How does a binder grip a surface where charged and oily groups sit side by side? On this winged helix-turn-helix transcriptional regulator from Streptomyces, the site mixes charges that need partners, hydrocarbon that favors burial, and exposed backbone. Our binder is a nanobody, and each chain is numbered sequentially, without an antibody scheme. All structures and changes in binding described here are computed, not measured.

Target: MIRMDVAQPPWRRIAAALEQRIADGTYASGSRLPGTVPLSVEFGVAPSTVAKAVQDLKRRGLVTASPGWGTFVV

Starting nanobody: QVQLVESGGGLVQAGGSLRLSCAASGFTSPPKISAWYRQAPGKEREWVAAINRNQDNTKYADSVKGRFTISRDNAKNTVYLQMNSLKPEDTAVYYCYVLDYRIYWGQGTQVTVSA

Predicted structure:
Amino acid sequence: MIRMDVAQPPWRRIAAALEQRIADGTYASGSRLPGTVPLSVEFGVAPSTVAKAVQDLKRRGLVTASPGWGTFVV
Amino acid sequence: QVQLVESGGGLVQAGGSLRLSCAASGFTSPPKISAWYRQAPGKEREWVAAINRNQDNTKYADSVKGRFTISRDNAKNTVYLQMNSLKPEDTAVYYCYVLDYRIYWGQGTQVTVSA
């Protein structure tokens, strides 16, 4: 996976990485996105930074939230 | 080979309308997500609208809600952006975006809205 441009805020780099994983099928349509804590460990950031990245994906229609069940790839 | 070709840009007076088209070729089925982004001079490219393959989920940036409509014709593999009540602030290069197996971008089409 290609590293994001360091001039961008960290949450944008994470959103771009997750977006690429959705595009290439690493996260299949209908599957659950990994939780905020596991992703925060993977990317070396605070969980709130991951949450912001995931919220951007939701806004753009790439994932959907199911309260109590998680976040799912469209 | 996947290609995205935008058309429909141009010069229009404020309050007017334009319809952008993005013709996609090289896909074996309709793309999972299609979207429009725009970039105004001196600004970062921003997301404008998105539509899914089944056309039952559309999303819009707050700045364009109620004025812009995204739609698609899966038989022609073409995505549209109907832009009504245009404002000078909508002046930008508009880019087609497809997410399906890879991320693809079009070359852009200029929209200029004069006062």

The binder's framework begins with Tyr37 hydrogen-bonded to target Arg60, Glu44 in a salt bridge with target Arg12, and Trp47 against target Arg59 and Arg60. Its CDR loops supply the other contacts. Each candidate is compared with the baseline, the best design so far, and every change is made in the binder.

What happens with K32R and Y97F?

Prediction: Affinity is lower. In the baseline, CDR1's Lys32 hydrogen-bonds to target Ser29 and the Ile22 backbone, while CDR3's Tyr97 hydrogen-bonds to target Glu19. Arginine keeps the charge, but phenylalanine lacks the hydroxyl, a plausible cost. The candidate cannot be placed reliably, so its contacts are unknown.

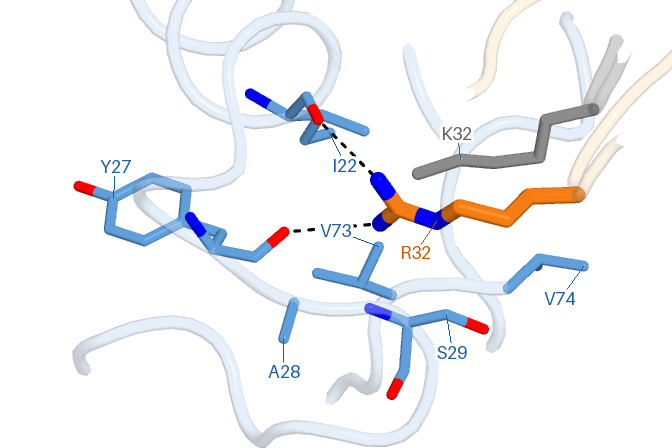
K32R near target Ile22, Ser29 and Val74, with the old side chain gray, the new one orange and target residues blue. Here and below, any dashes link polar atoms that lie close in one sampled model; the text goes by what most predictions agree on, which may be fewer bonds.

How about Y97I with Y101H?

Prediction: The modelled interface deteriorates sharply. No dependable binding geometry emerges. Isoleucine cannot donate a side-chain hydrogen bond to target Glu19. CDR3's Tyr101 bonds backbone to backbone with target Ala23, which histidine could in principle do too.

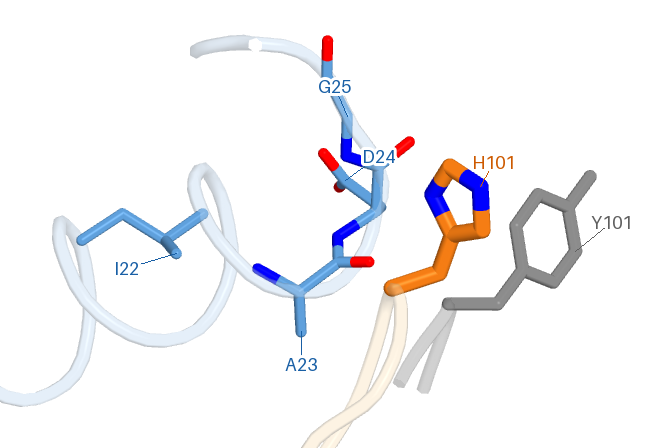
Y101H overlaid on the baseline pose, near target Ala23 and Gly25.

Suppose we make Y101F and I103T?

Prediction: The modelled interaction gets much weaker. CDR3's Ile103 rests against target Glu19, and threonine offers less hydrocarbon to cover it. Phenylalanine removes only a hydroxyl from position 101. With the pose uncertain, we cannot divide the blame.

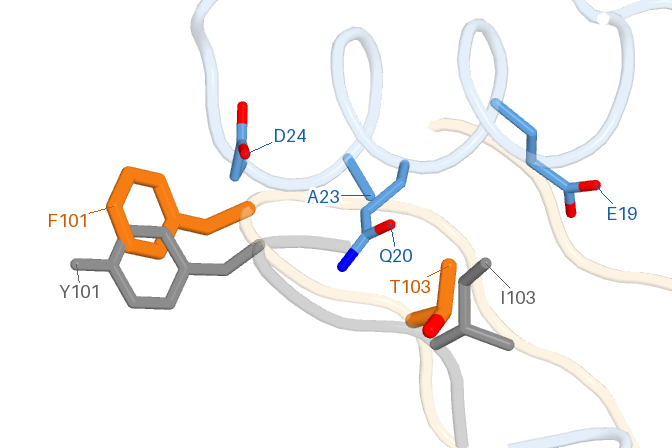
Y101F and I103T near target Glu19 and Ala23.

What do K32G and K59H do?

Prediction: They destabilize the complex considerably. Glycine has no side chain to reach target Ser29 or Ile22, and histidine may fit poorly where CDR2's Lys59 lies against target Gly61. Both are inferences, since no convincing pose is found.

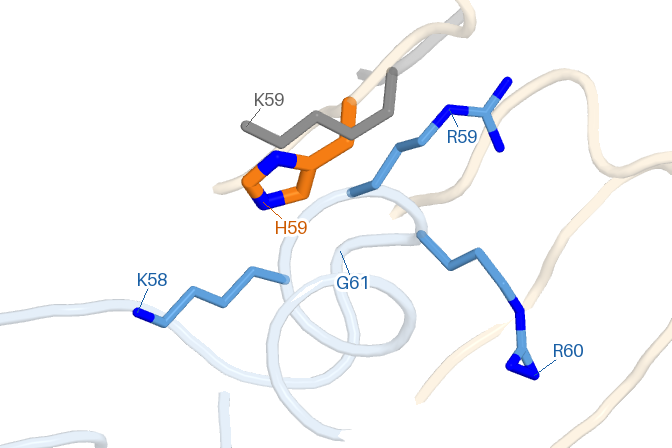
K59H near target Arg60 and Gly61.

And K32R paired with N57E?

Prediction: The modelled interface improves. Arg32 gives up the hydrogen bond to target Ser29 but bonds to the backbone of both Ile22 and Val74, a span that suits its broad guanidinium group. Binder Ile33 gains packing on target Leu62 and Val74, and binder Ile103 on target Ala23. CDR2's position 57 makes no lasting contact before or after, so arginine is the likelier contributor, though it is not tested alone. Both changes enter the baseline.

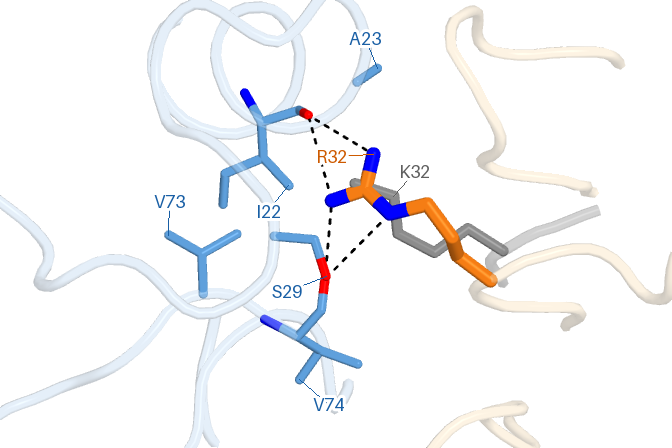
K32R near target Ile22, Ser29 and Val74.

Where do N54D and Y97K take us?

Prediction: Affinity is far lower. Lysine might seem a natural partner for target Glu19, but Tyr97 both hydrogen-bonds to that residue and packs against it, and a flexible chain may not replace the ring. CDR2's Asn54 has no persistent contact to lose. The candidate's placement is unresolved.

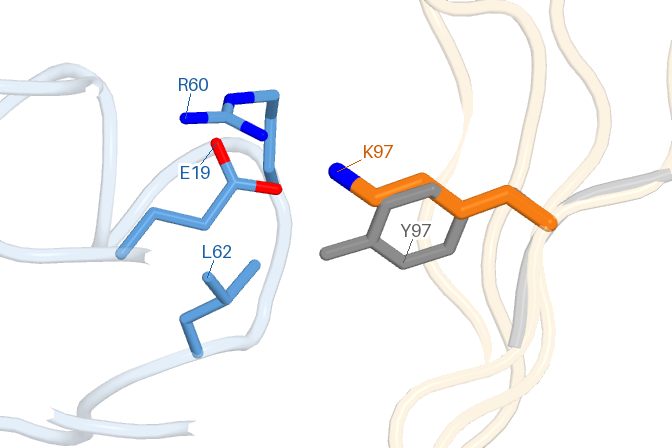
Y97K overlaid on the baseline pose, near target Glu19.

What follows from L99Y with Y101F?

Prediction: The modelled interaction weakens greatly. CDR3's Leu99 nestles against target Ile22, Ala23 and Leu62, a nonpolar patch where tyrosine may be too long and polar. Phenylalanine could still offer its backbone to Ala23, but there is no trustworthy pose to check.

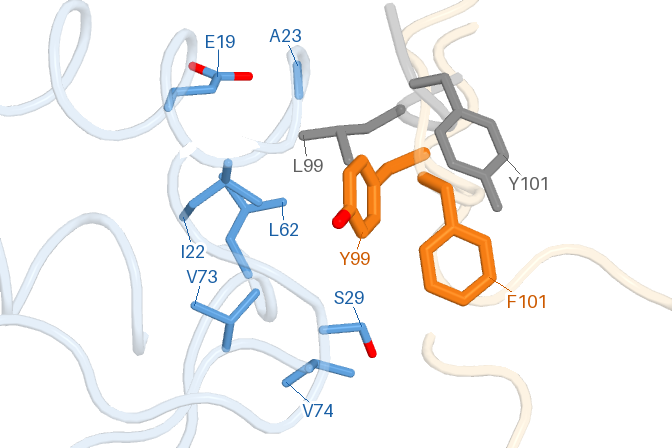
L99Y and Y101F near target Ile22, Ala23 and Leu62.

What if L99Y comes with R102T?

Prediction: The complex is strongly destabilized. Again no pose is settled. CDR3's Arg102 only grazes target Ala23, so suspicion falls on the shared change, tyrosine in place of the well-packed leucine.

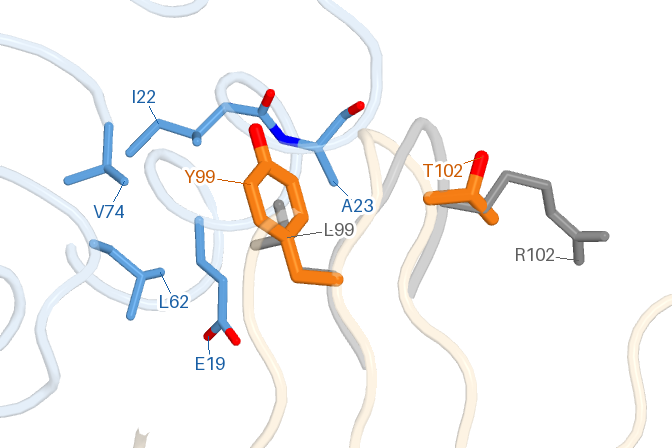
L99Y and R102T overlaid on the baseline pose, near target Ile22, Ala23 and Leu62.

How do Q55G and R102G fare?

Prediction: Affinity is higher. Where Arg102 brushed target Ala23, Gly102 forms a backbone-to-backbone hydrogen bond with it. Glycine may let the loop bend in a way that arginine and threonine resist. Binder Tyr101, formerly Ala23's backbone partner, now lies against target Gly25, and binder Arg32 gains packing on target Ser29. CDR2's position 55 has no stable contact in either form, and its share is unknown. Both changes are carried forward.

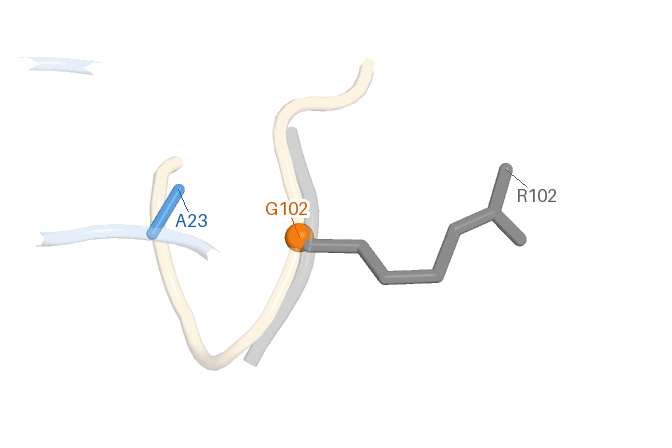
R102G beside target Ala23.

Now, what about R32K and A50S?

Prediction: The modelled interface deteriorates badly. Lysine may not reproduce arginine's packing on target Ser29 and its bond to the Val74 backbone, although it served in the starting design. Serine adds polarity where CDR2's Ala50 just skims target Arg60. Without a credible pose, either could be responsible.

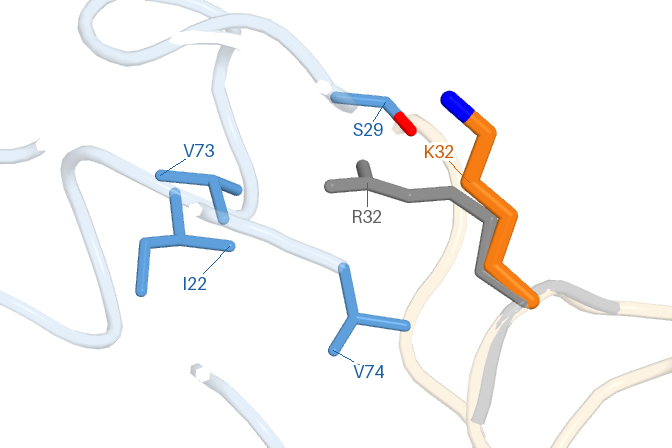
R32K overlaid on the baseline pose, near target Ser29 and Val74.

What comes of Y97N with L99R?

Prediction: Affinity is much lower. Asparagine can donate a hydrogen bond but may fall short of target Glu19, which tyrosine reaches. Arginine brings charge to leucine's oily patch of target Ile22, Ala23 and Leu62. How this candidate would dock is unclear.

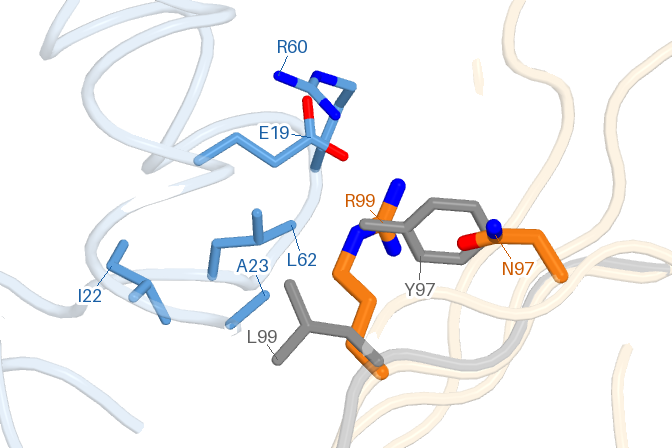
L99R and Y97N overlaid on the baseline pose, near target Glu19, Ile22 and Leu62.

And Y97N with I103W?

Prediction: This pair greatly destabilizes the complex. Besides putting the Glu19 hydrogen bond at risk, it sets a bulky indole where Ile103 fits against target Glu19 and Ala23. Crowding is possible, but the pose is too doubtful to show it.

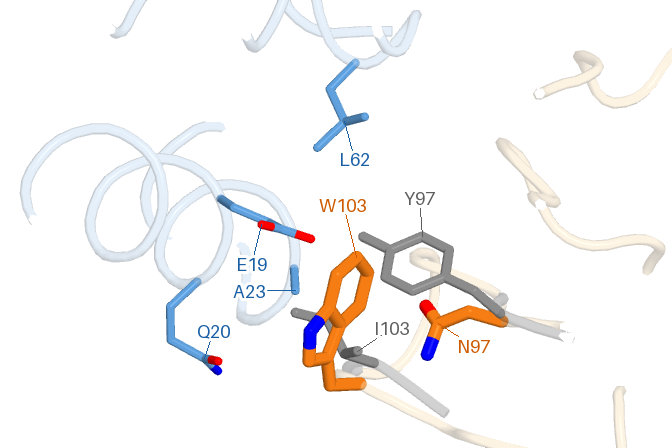
I103W and Y97N overlaid on the baseline pose, near target Glu19 and Ala23.

What is the effect of R32L and K59P?

Prediction: The modelled interaction becomes far weaker. Leucine's side chain cannot take over arginine's bond to the target's Val74 backbone. Proline removes the lysine chain lying on target Gly61 and may distort the binder's backbone. No firm placement results.

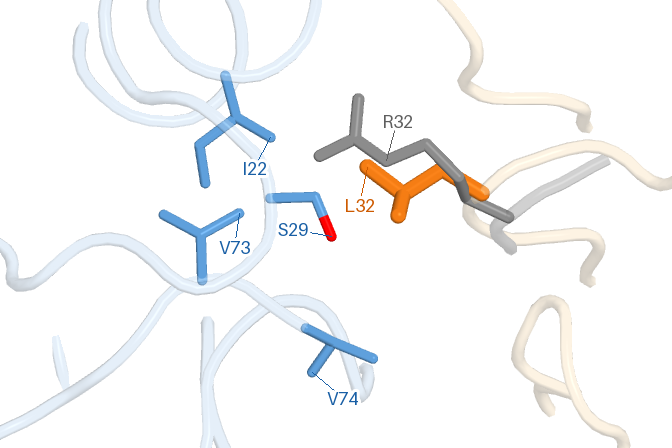
R32L near target Ser29 and Val74.

Suppose R32L is joined by L99N?

Prediction: The modelled interface deteriorates severely. The candidate finds no reliable orientation. Both changes appear mismatched: hydrocarbon replaces a donor facing target Val74's backbone, and a polar amide replaces hydrocarbon facing target Ile22 and Leu62.

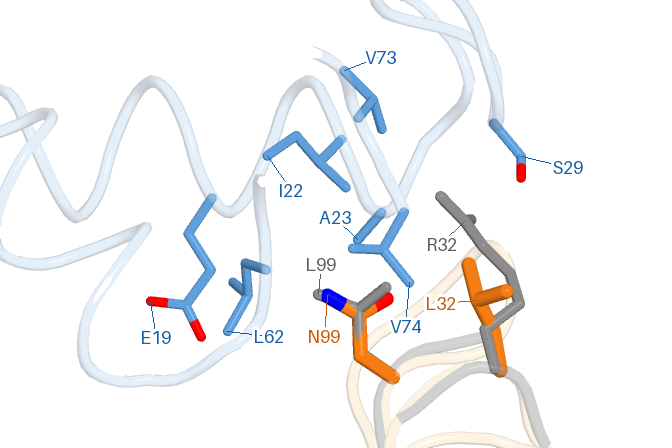
L99N and R32L overlaid on the baseline pose, near target Ile22, Leu62 and Val74.

How about R32T and A50L?

Prediction: Affinity is substantially lower. Threonine can hydrogen-bond but is probably too short to reach target Val74 as arginine does. Leucine adds bulk where alanine lightly touches target Arg60. Neither explanation can be checked against a dependable pose.

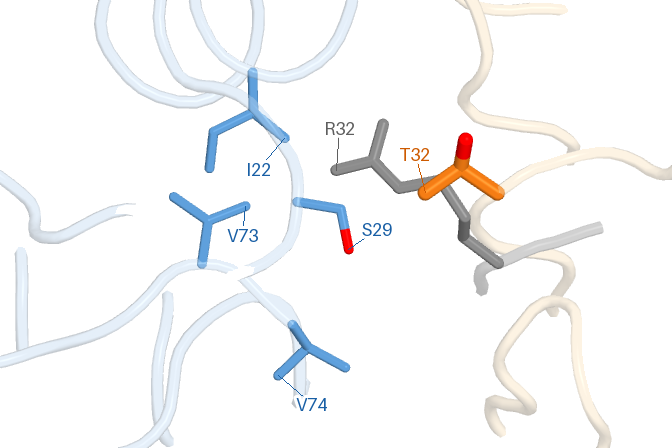
R32T near target Ser29 and Val74.

What do Y101P and I103V bring?

Prediction: The modelled interaction gets a great deal weaker. Tyr101's packing on target Gly25 and Ile103's on target Glu19 and Ala23 give way to glancing contacts with Ala23. Binder Ile33 also loses target Val74, suggesting that the disturbance spreads beyond CDR3.

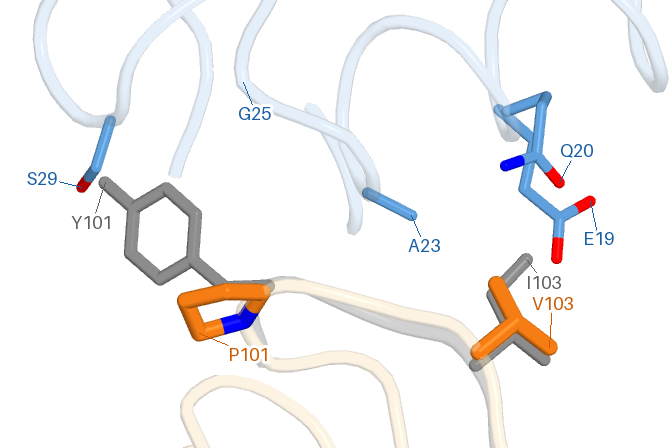
I103V and Y101P near target Glu19, Ala23 and Gly25.

What happens with I33R and I103F?

Prediction: The complex is heavily destabilized. Arginine puts charge where CDR1's Ile33 meets the hydrocarbon of target Val74, and a rigid ring may not follow Ile103's fit against target Glu19 and Ala23. The binding geometry remains undetermined.

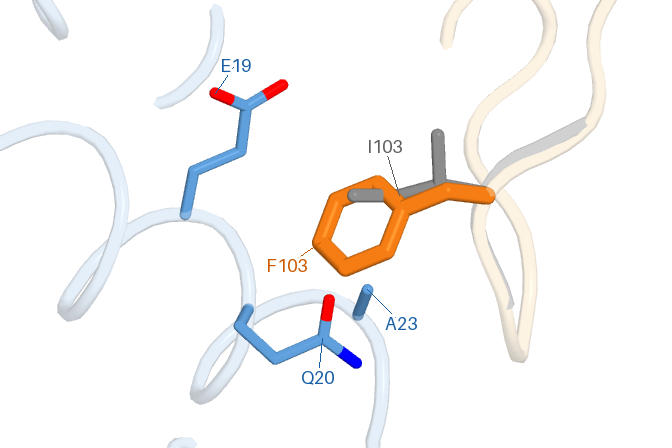
I103F overlaid on the baseline pose, near target Glu19 and Ala23.

The best design overall carries K32R, Q55G, N57E and R102G. Its predicted affinity is far higher than the starting nanobody's, though confidence in its modelled interface is only moderate.

Final nanobody: QVQLVESGGGLVQAGGSLRLSCAASGFTSPPRISAWYRQAPGKEREWVAAINRNGDETKYADSVKGRFTISRDNAKNTVYLQMNSLKPEDTAVYYCYVLDYGIYWGQGTQVTVSA

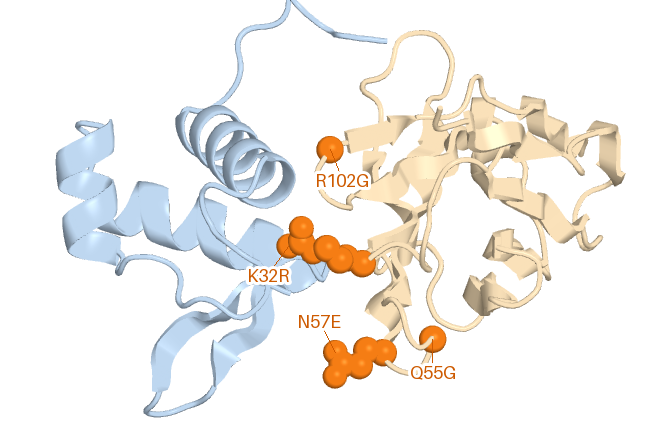
The whole final complex, with the target pale blue, the binder pale orange and side chains that differ from the start as orange spheres.

So what does this target want? Because changes come in pairs, the lesson for each position is an inference. The predictions favor a long donor at binder position 32, preferably arginine, reaching target Val74's backbone, with nonpolar Ile33 alongside. In CDR3 they favor Tyr97 for target Glu19, Leu99 for the Ile22, Ala23 and Leu62 patch, Tyr101 against Gly25, Gly102 for backbone bonding to Ala23, and Ile103 over Glu19 and Ala23. Binder Lys59 stays against target Gly61, and the framework's Tyr37, Glu44 and Trp47, never varied, attend to the target's arginines.

The predictions argue against short or nonpolar side chains at binder position 32, replacing Tyr97 or Tyr101, polar or charged groups at 33 and 99, and either shrinking or enlarging Ile103.